# Reviewing a minibinder against a PAS domain S-box-containing protein

The starting design was a 70-residue minibinder that set three helices against a surface of loops and short helices on its target, a PAS domain S-box-containing protein.

Target sequence: MLENLSLSTIAAMLDTLPVDLTYMDEKDRIVWFSGHRIFNRPPEIIGRDVRECHKESSWPAIDTMIADFKSGASDLVEHFTDKSDGRKIRIRYMAVRDASGGYLGMVEMADDITSVRPSEPV

Starting design: SVEKLFKVLGEVLKEKHGLKLAKAAKKFGEEAFEILLKNYSFEEAFNILLQYIEDMYGADPAKELAKRAQ

Modelled complex:
């Protein structure tokens, strides 16, 4: 029950996760990001369009993804990238919806999968 | 200087990514850097800025900015 959790405790819980989280609202504005960073962003990015922290060559793919989230055609987009330090990063964008299915925005989640062991068949 | 640094950043991003991104990133970068200088030395703030550029726009613009800002 959320009434048993303070906002400060919720923030601490999110910062404890070994994942890099960024939330964008329904107008594509960056609103918040968690303290565990794989991709560093200046705090001054808050309030700016998500595209401003991505290279222009990525903007058409971002446009398509957001349109698909808003229409309900998709709830998740995933891709992989390597950082220059040798880490392998999985990036997932996920639509955030209210109980009625209404679009509230999206979350970008990045995690380090360099040492993750794939599941084996039984 | 700060002005030279962000002129160079704008040129690098225009060459690599286009004028719209270069203009937004230049103004935004100036604001962020001025705030960093309140808490960090110029060298520390510059290294933080390079990390921001790499993480947002890729290693290539960050390397070029570092080279030209010497």

Binder helix 3 supplied much of the interface. Its Q51, Y52 and D55 lay along target F39 to P42, its M56 and Y57 met the region around target C53, and its E54 reached target S84. From helix 2, F28 covered a patch around target P42 and I45, and I35 rested on target E44. Binder H17 and L21 touched target K55 and E56, respectively.

All structures were computed, and every verdict on binding is a prediction from scoring a modelled interface, not a measurement. Each mutant was built on the baseline, the best design up to that point, and compared with it.

## 1. F28A and Y52M

With F28A and Y52M together, the modelled interaction got weaker. Binder F28 had covered target P42, E44, I45 and R48, while Y52 lay against target N40, R41 and P42. The mutant could not be placed reliably. Removing both rings probably left the target's proline poorly covered, though neither change was tested alone.

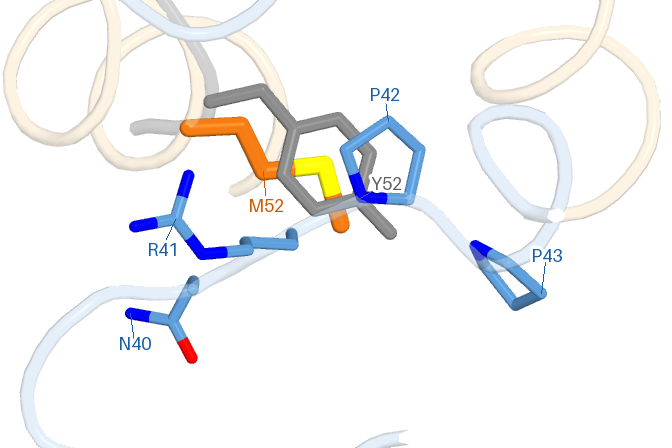
Y52M near target N40, R41 and P42, with the old side chain gray, the new one orange and target residues blue. Throughout, dashed lines are the polar contacts of just the one model drawn; only those that persist from model to model count as bonds in the text.

## 2. G18N

G18N came out far behind in the prediction. This glycine, in the loop after binder helix 1, had only grazed target E56, and the mutant's position was uncertain. Lost contacts explain little here, but the loop may need a backbone shape that glycine adopts most easily.

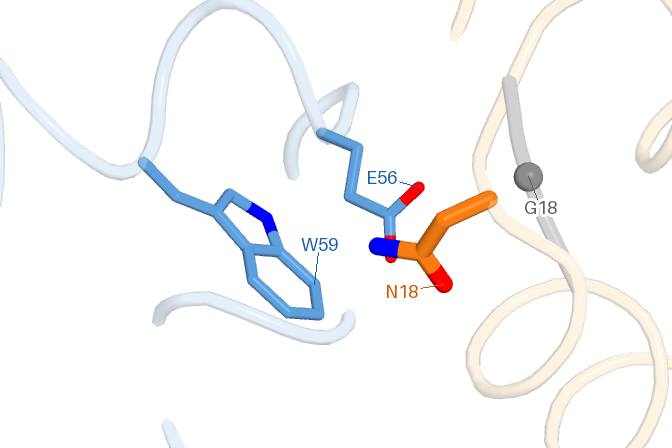
G18N laid onto the baseline pose, near target E56 and W59.

## 3. F28Y

By the score, F28Y was about level with the baseline, and it was not kept. The tyrosine still lay against target P42, I45 and R48, although contact with E44 dropped away. The shared ring apparently did the useful work, with no net benefit from the hydroxyl.

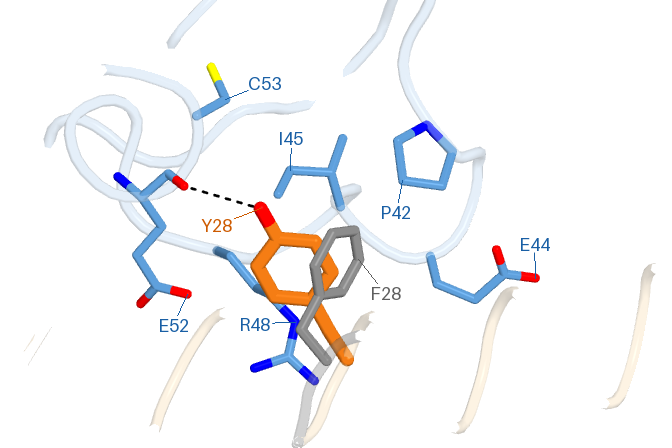
F28Y among target P42, E44, I45 and R48.

## 4. A32Y

The modelled interaction became much weaker with A32Y. The alanine on binder helix 2 had just brushed target P42 and E44, and no dependable complex emerged with tyrosine. A large ring probably could not fit where the two proteins approached so closely.

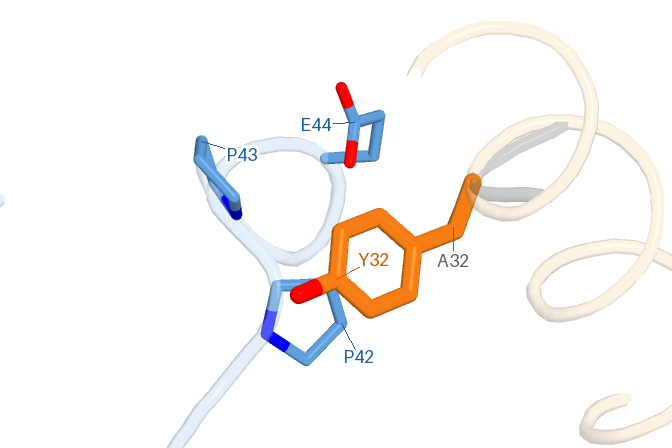
A32Y overlaid on the baseline pose, beside target P42, P43 and E44.

## 5. H17Q and D55I

The mutant carrying H17Q and D55I was far inferior by the score. Binder H17 had leaned on target K55. Binder D55 had touched target F39, hydrogen-bonded to the backbone and side chain of N40, and formed a salt bridge with K83. Isoleucine cannot supply those polar bonds, a plausible cost, but the mutant's placement was unreliable and H17Q may have contributed.

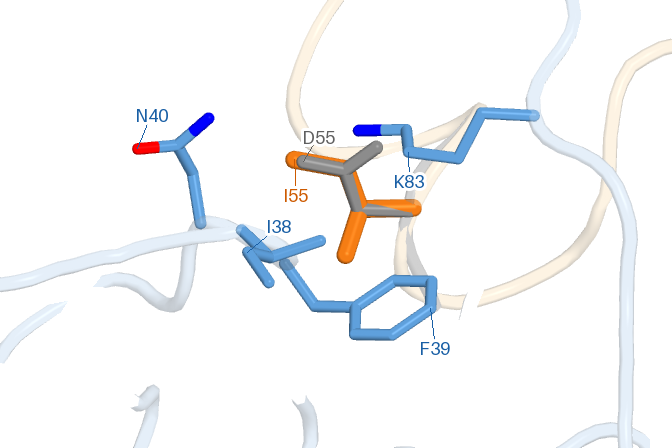
D55I laid onto the baseline pose, with target F39, N40 and K83.

## 6. H17Y

H17Y left the modelled interaction far weaker. Histidine had rested against target K55 from the end of binder helix 1, whereas tyrosine gave no trustworthy arrangement. The longer aromatic side chain may have crowded this edge of the interface.

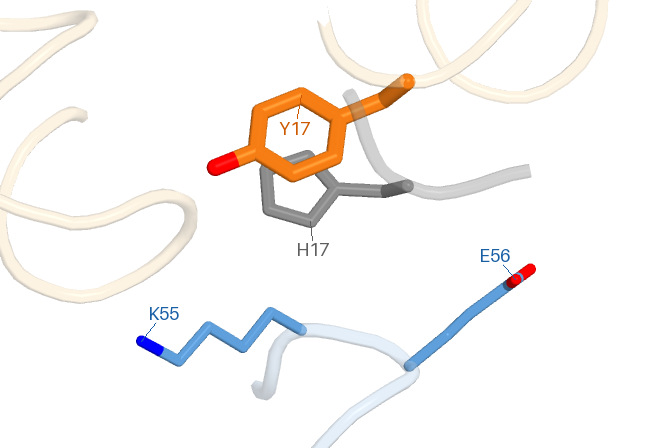
H17Y beside target K55 and E56.

## 7. I35Y

I35Y came out roughly even in the prediction and was not carried forward. Isoleucine had sat against target E44, which the tyrosine only skimmed. That suggests nonpolar contact with this glutamate was worth little.

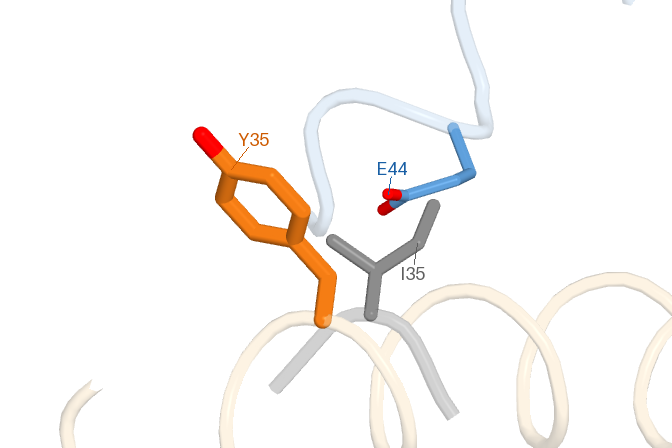
I35Y next to target E44.

## 8. L21R

L21R was inferior by the score. Leucine, early in binder helix 2, had nestled against target E56. Arginine might in principle pair with that glutamate, but no convincing complex was predicted. The site may prefer a compact nonpolar group, and nearby target K55 could disfavor added positive charge.

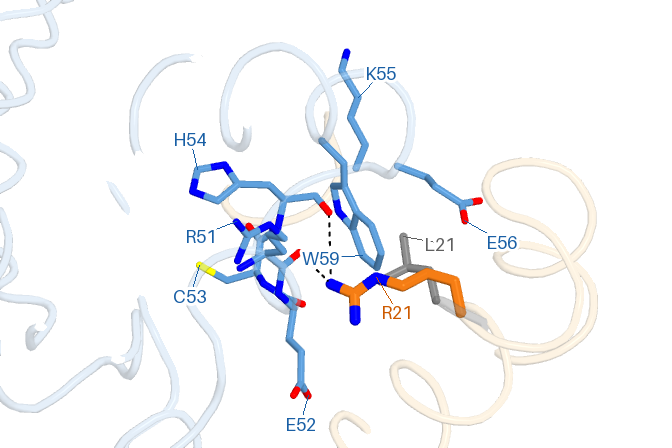
L21R among target E52, K55, E56 and W59.

## 9. F28H

The F28H mutant fell behind in the prediction. With its placement unresolved, it was unclear whether the old contacts with target P42, E44, I45 and R48 survived. Histidine is smaller and more polar than phenylalanine or tyrosine, and probably suited the proline and isoleucine surface less well.

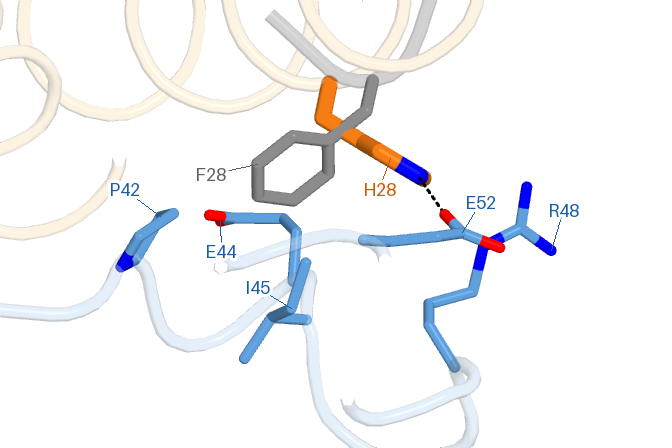
F28H facing target P42, E44, I45 and R48.

## 10. F28P

F28P greatly weakened the modelled interaction. No reliable fit replaced the ring's packing around target P42 and I45. Proline offers less reach and lacks the backbone hydrogen needed within a helix, so it may also have distorted binder helix 2.

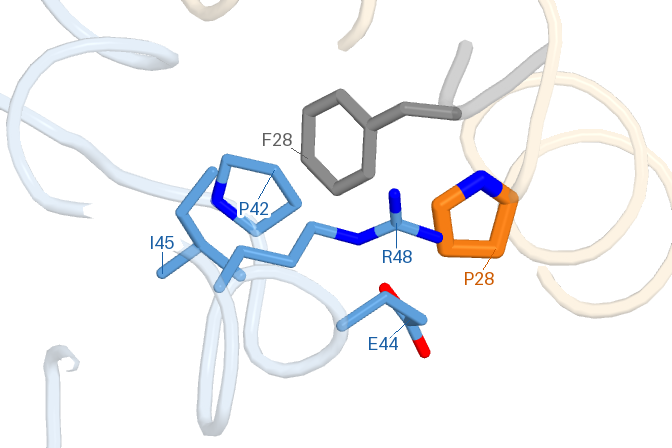
F28P superimposed on the baseline pose, with target P42, E44, I45 and R48.

## 11. H17V

H17V made the modelled interaction much stronger, and this mutant became the baseline. Valine kept the contact with target K55 and added a backbone-to-backbone hydrogen bond with target E56. The backbones of binder L19 and K20 also gained hydrogen bonds to E56, and K20 settled against it. The smaller side chain seems to have let the neighboring loop seat itself, consistent with the poor result for bulky tyrosine.

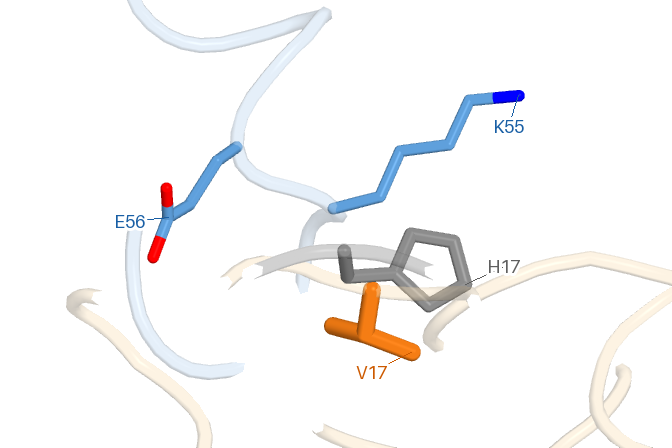
H17V beside target K55 and E56.

## 12. F28E and E54L

Together, F28E and E54L came out far behind the new baseline in the prediction. One change put a charge at the partly nonpolar patch around target I45, near acidic E44. The other removed the group on binder helix 3 that hydrogen-bonded to target S84. Either could have hurt, and the modelled complex was too uncertain to interpret.

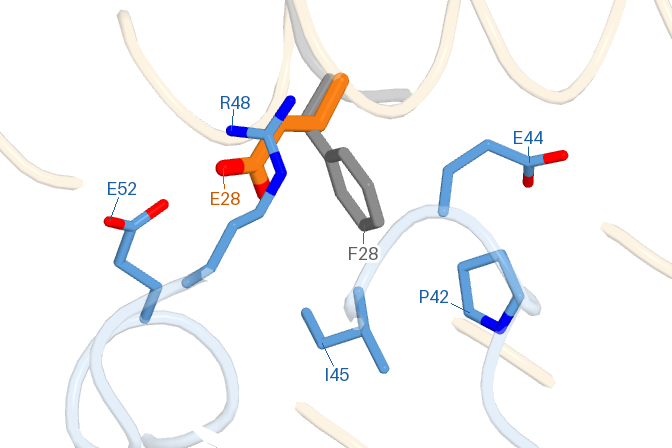
F28E laid onto the baseline pose, near target P42, E44, I45 and R48.

## 13. F28L and Y57F

Pairing F28L with Y57F left the modelled interaction about as strong as before, so the baseline stayed. Leucine reached the same target residues as phenylalanine had. Binder F57 lost the tyrosine's hydrogen bond to the backbone of target E52, but lay against that residue as well as C53 and H54. Both changes looked tolerable, although opposing effects could have cancelled.

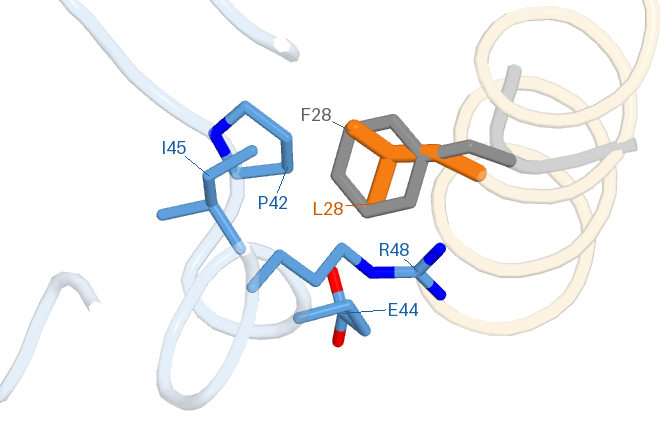
F28L against target P42, E44, I45 and R48.

## 14. I35V and D55M

By the score, I35V with D55M was far inferior. Valine shortened the side chain facing target E44, while methionine removed the carboxylate that engaged target N40 and K83. The mutant found no dependable position. Since binder position 35 had tolerated tyrosine, losing the aspartate is the likelier cause, though this pair cannot establish it.

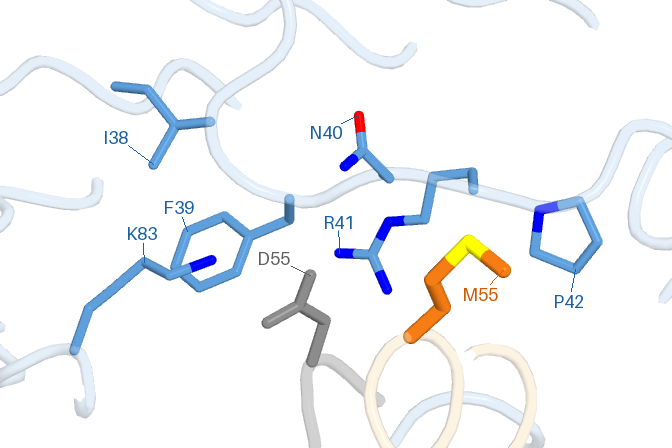
D55M near target F39, N40 and K83.

## 15. G18S and D55N

The modelled interaction got far weaker with G18S and D55N. Asparagine can still form hydrogen bonds but cannot preserve the salt bridge to target K83, and serine may have restricted the binder loop near target E56. No credible complex emerged, and the two effects could not be separated.

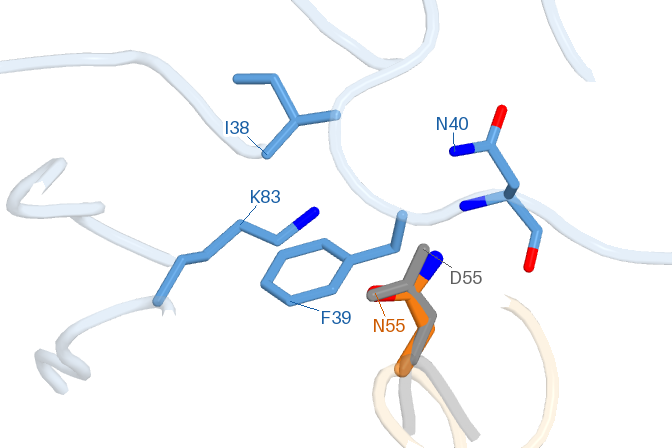
D55N overlaid on the baseline pose, with target F39, N40 and K83.

## 16. F28L and I35S

F28L with I35S came out ahead in the prediction, and both changes joined V17 in the baseline. Leucine preserved the packing against target P42, E44, I45 and R48. Serine replaced nonpolar contact with a hydrogen bond to target E44, and binder Y57 gained packing against target E52. A hydroxyl is a natural partner for glutamate and may explain the gain, but I35S was never tested alone.

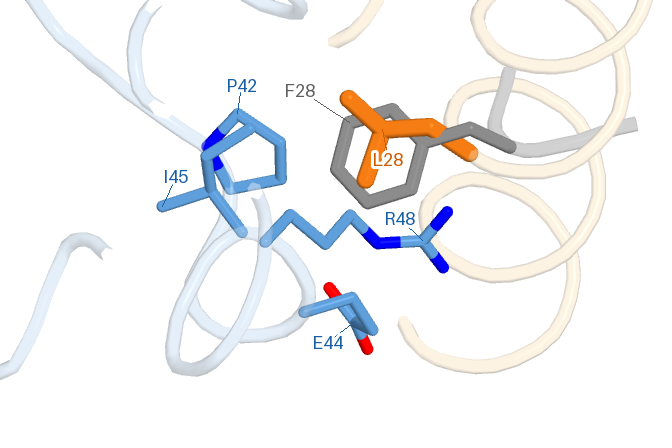
F28L with target P42, E44, I45 and R48.

## 17. V17W

V17W proved far inferior by the score. Tryptophan still touched target K55, but the backbone hydrogen bonds from binder positions 17, 19 and 20 to target E56 disappeared, along with K20's packing there. Its bulk probably held the loop away, undoing what valine had allowed.

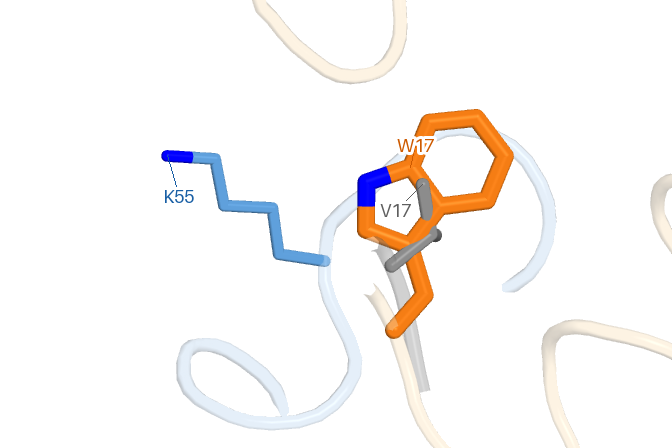
V17W beside target K55.

## 18. K7E and L21P

The combination of K7E and L21P landed far behind in the prediction. Binder K7, on helix 1, had no consistent target contact. In this baseline, L21 lay against target E52, K55, E56 and W59, and its backbone hydrogen-bonded to E56. Proline could disrupt both roles, although the mutant's placement was unclear and the charge reversal may also have mattered.

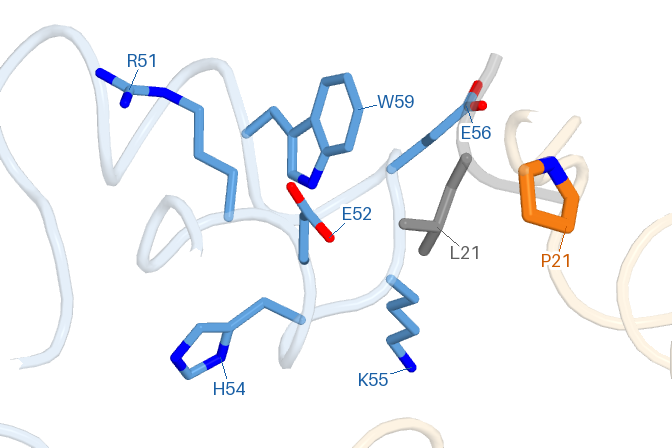
L21P laid onto the baseline pose, among target E52, K55, E56 and W59.

## The best design and what the target wants

Mutant 16, carrying H17V, F28L and I35S, ranked highest. It came out far ahead of the start in the prediction, with a confidently modelled interface.

Final design: SVEKLFKVLGEVLKEKVGLKLAKAAKKLGEEAFESLLKNYSFEEAFNILLQYIEDMYGADPAKELAKRAQ

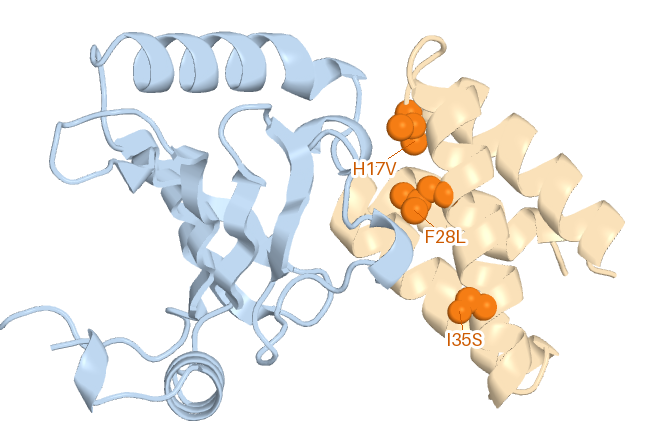
The whole final complex, with the target pale blue, the binder pale orange and side chains that differ from the start as orange spheres.

The predictions favor a compact side chain such as valine at binder position 17, glycine at 18 and leucine at 21, letting the backbone of this stretch hydrogen-bond to target E56. On helix 2, they favor leucine or a phenylalanine-like ring at 28 over target P42 and I45, with a small residue at 32. In the best model, binder S35 hydrogen-bonded to target E44 and binder E31 formed a salt bridge with target R48.

On helix 3, the predictions support keeping D55 for target N40 and K83, E54 for target S84, and large packing side chains at 52, 56 and 57. That evidence is less direct, because these positions were altered only in double mutants or, for M56, not at all.

The predictions argue against large aromatics at binder positions 17 and 32, arginine at 21, histidine at 28 and proline in helix 2. With less certainty, they also disfavor alanine or glutamate at 28 and any loss of the negative charge at 55.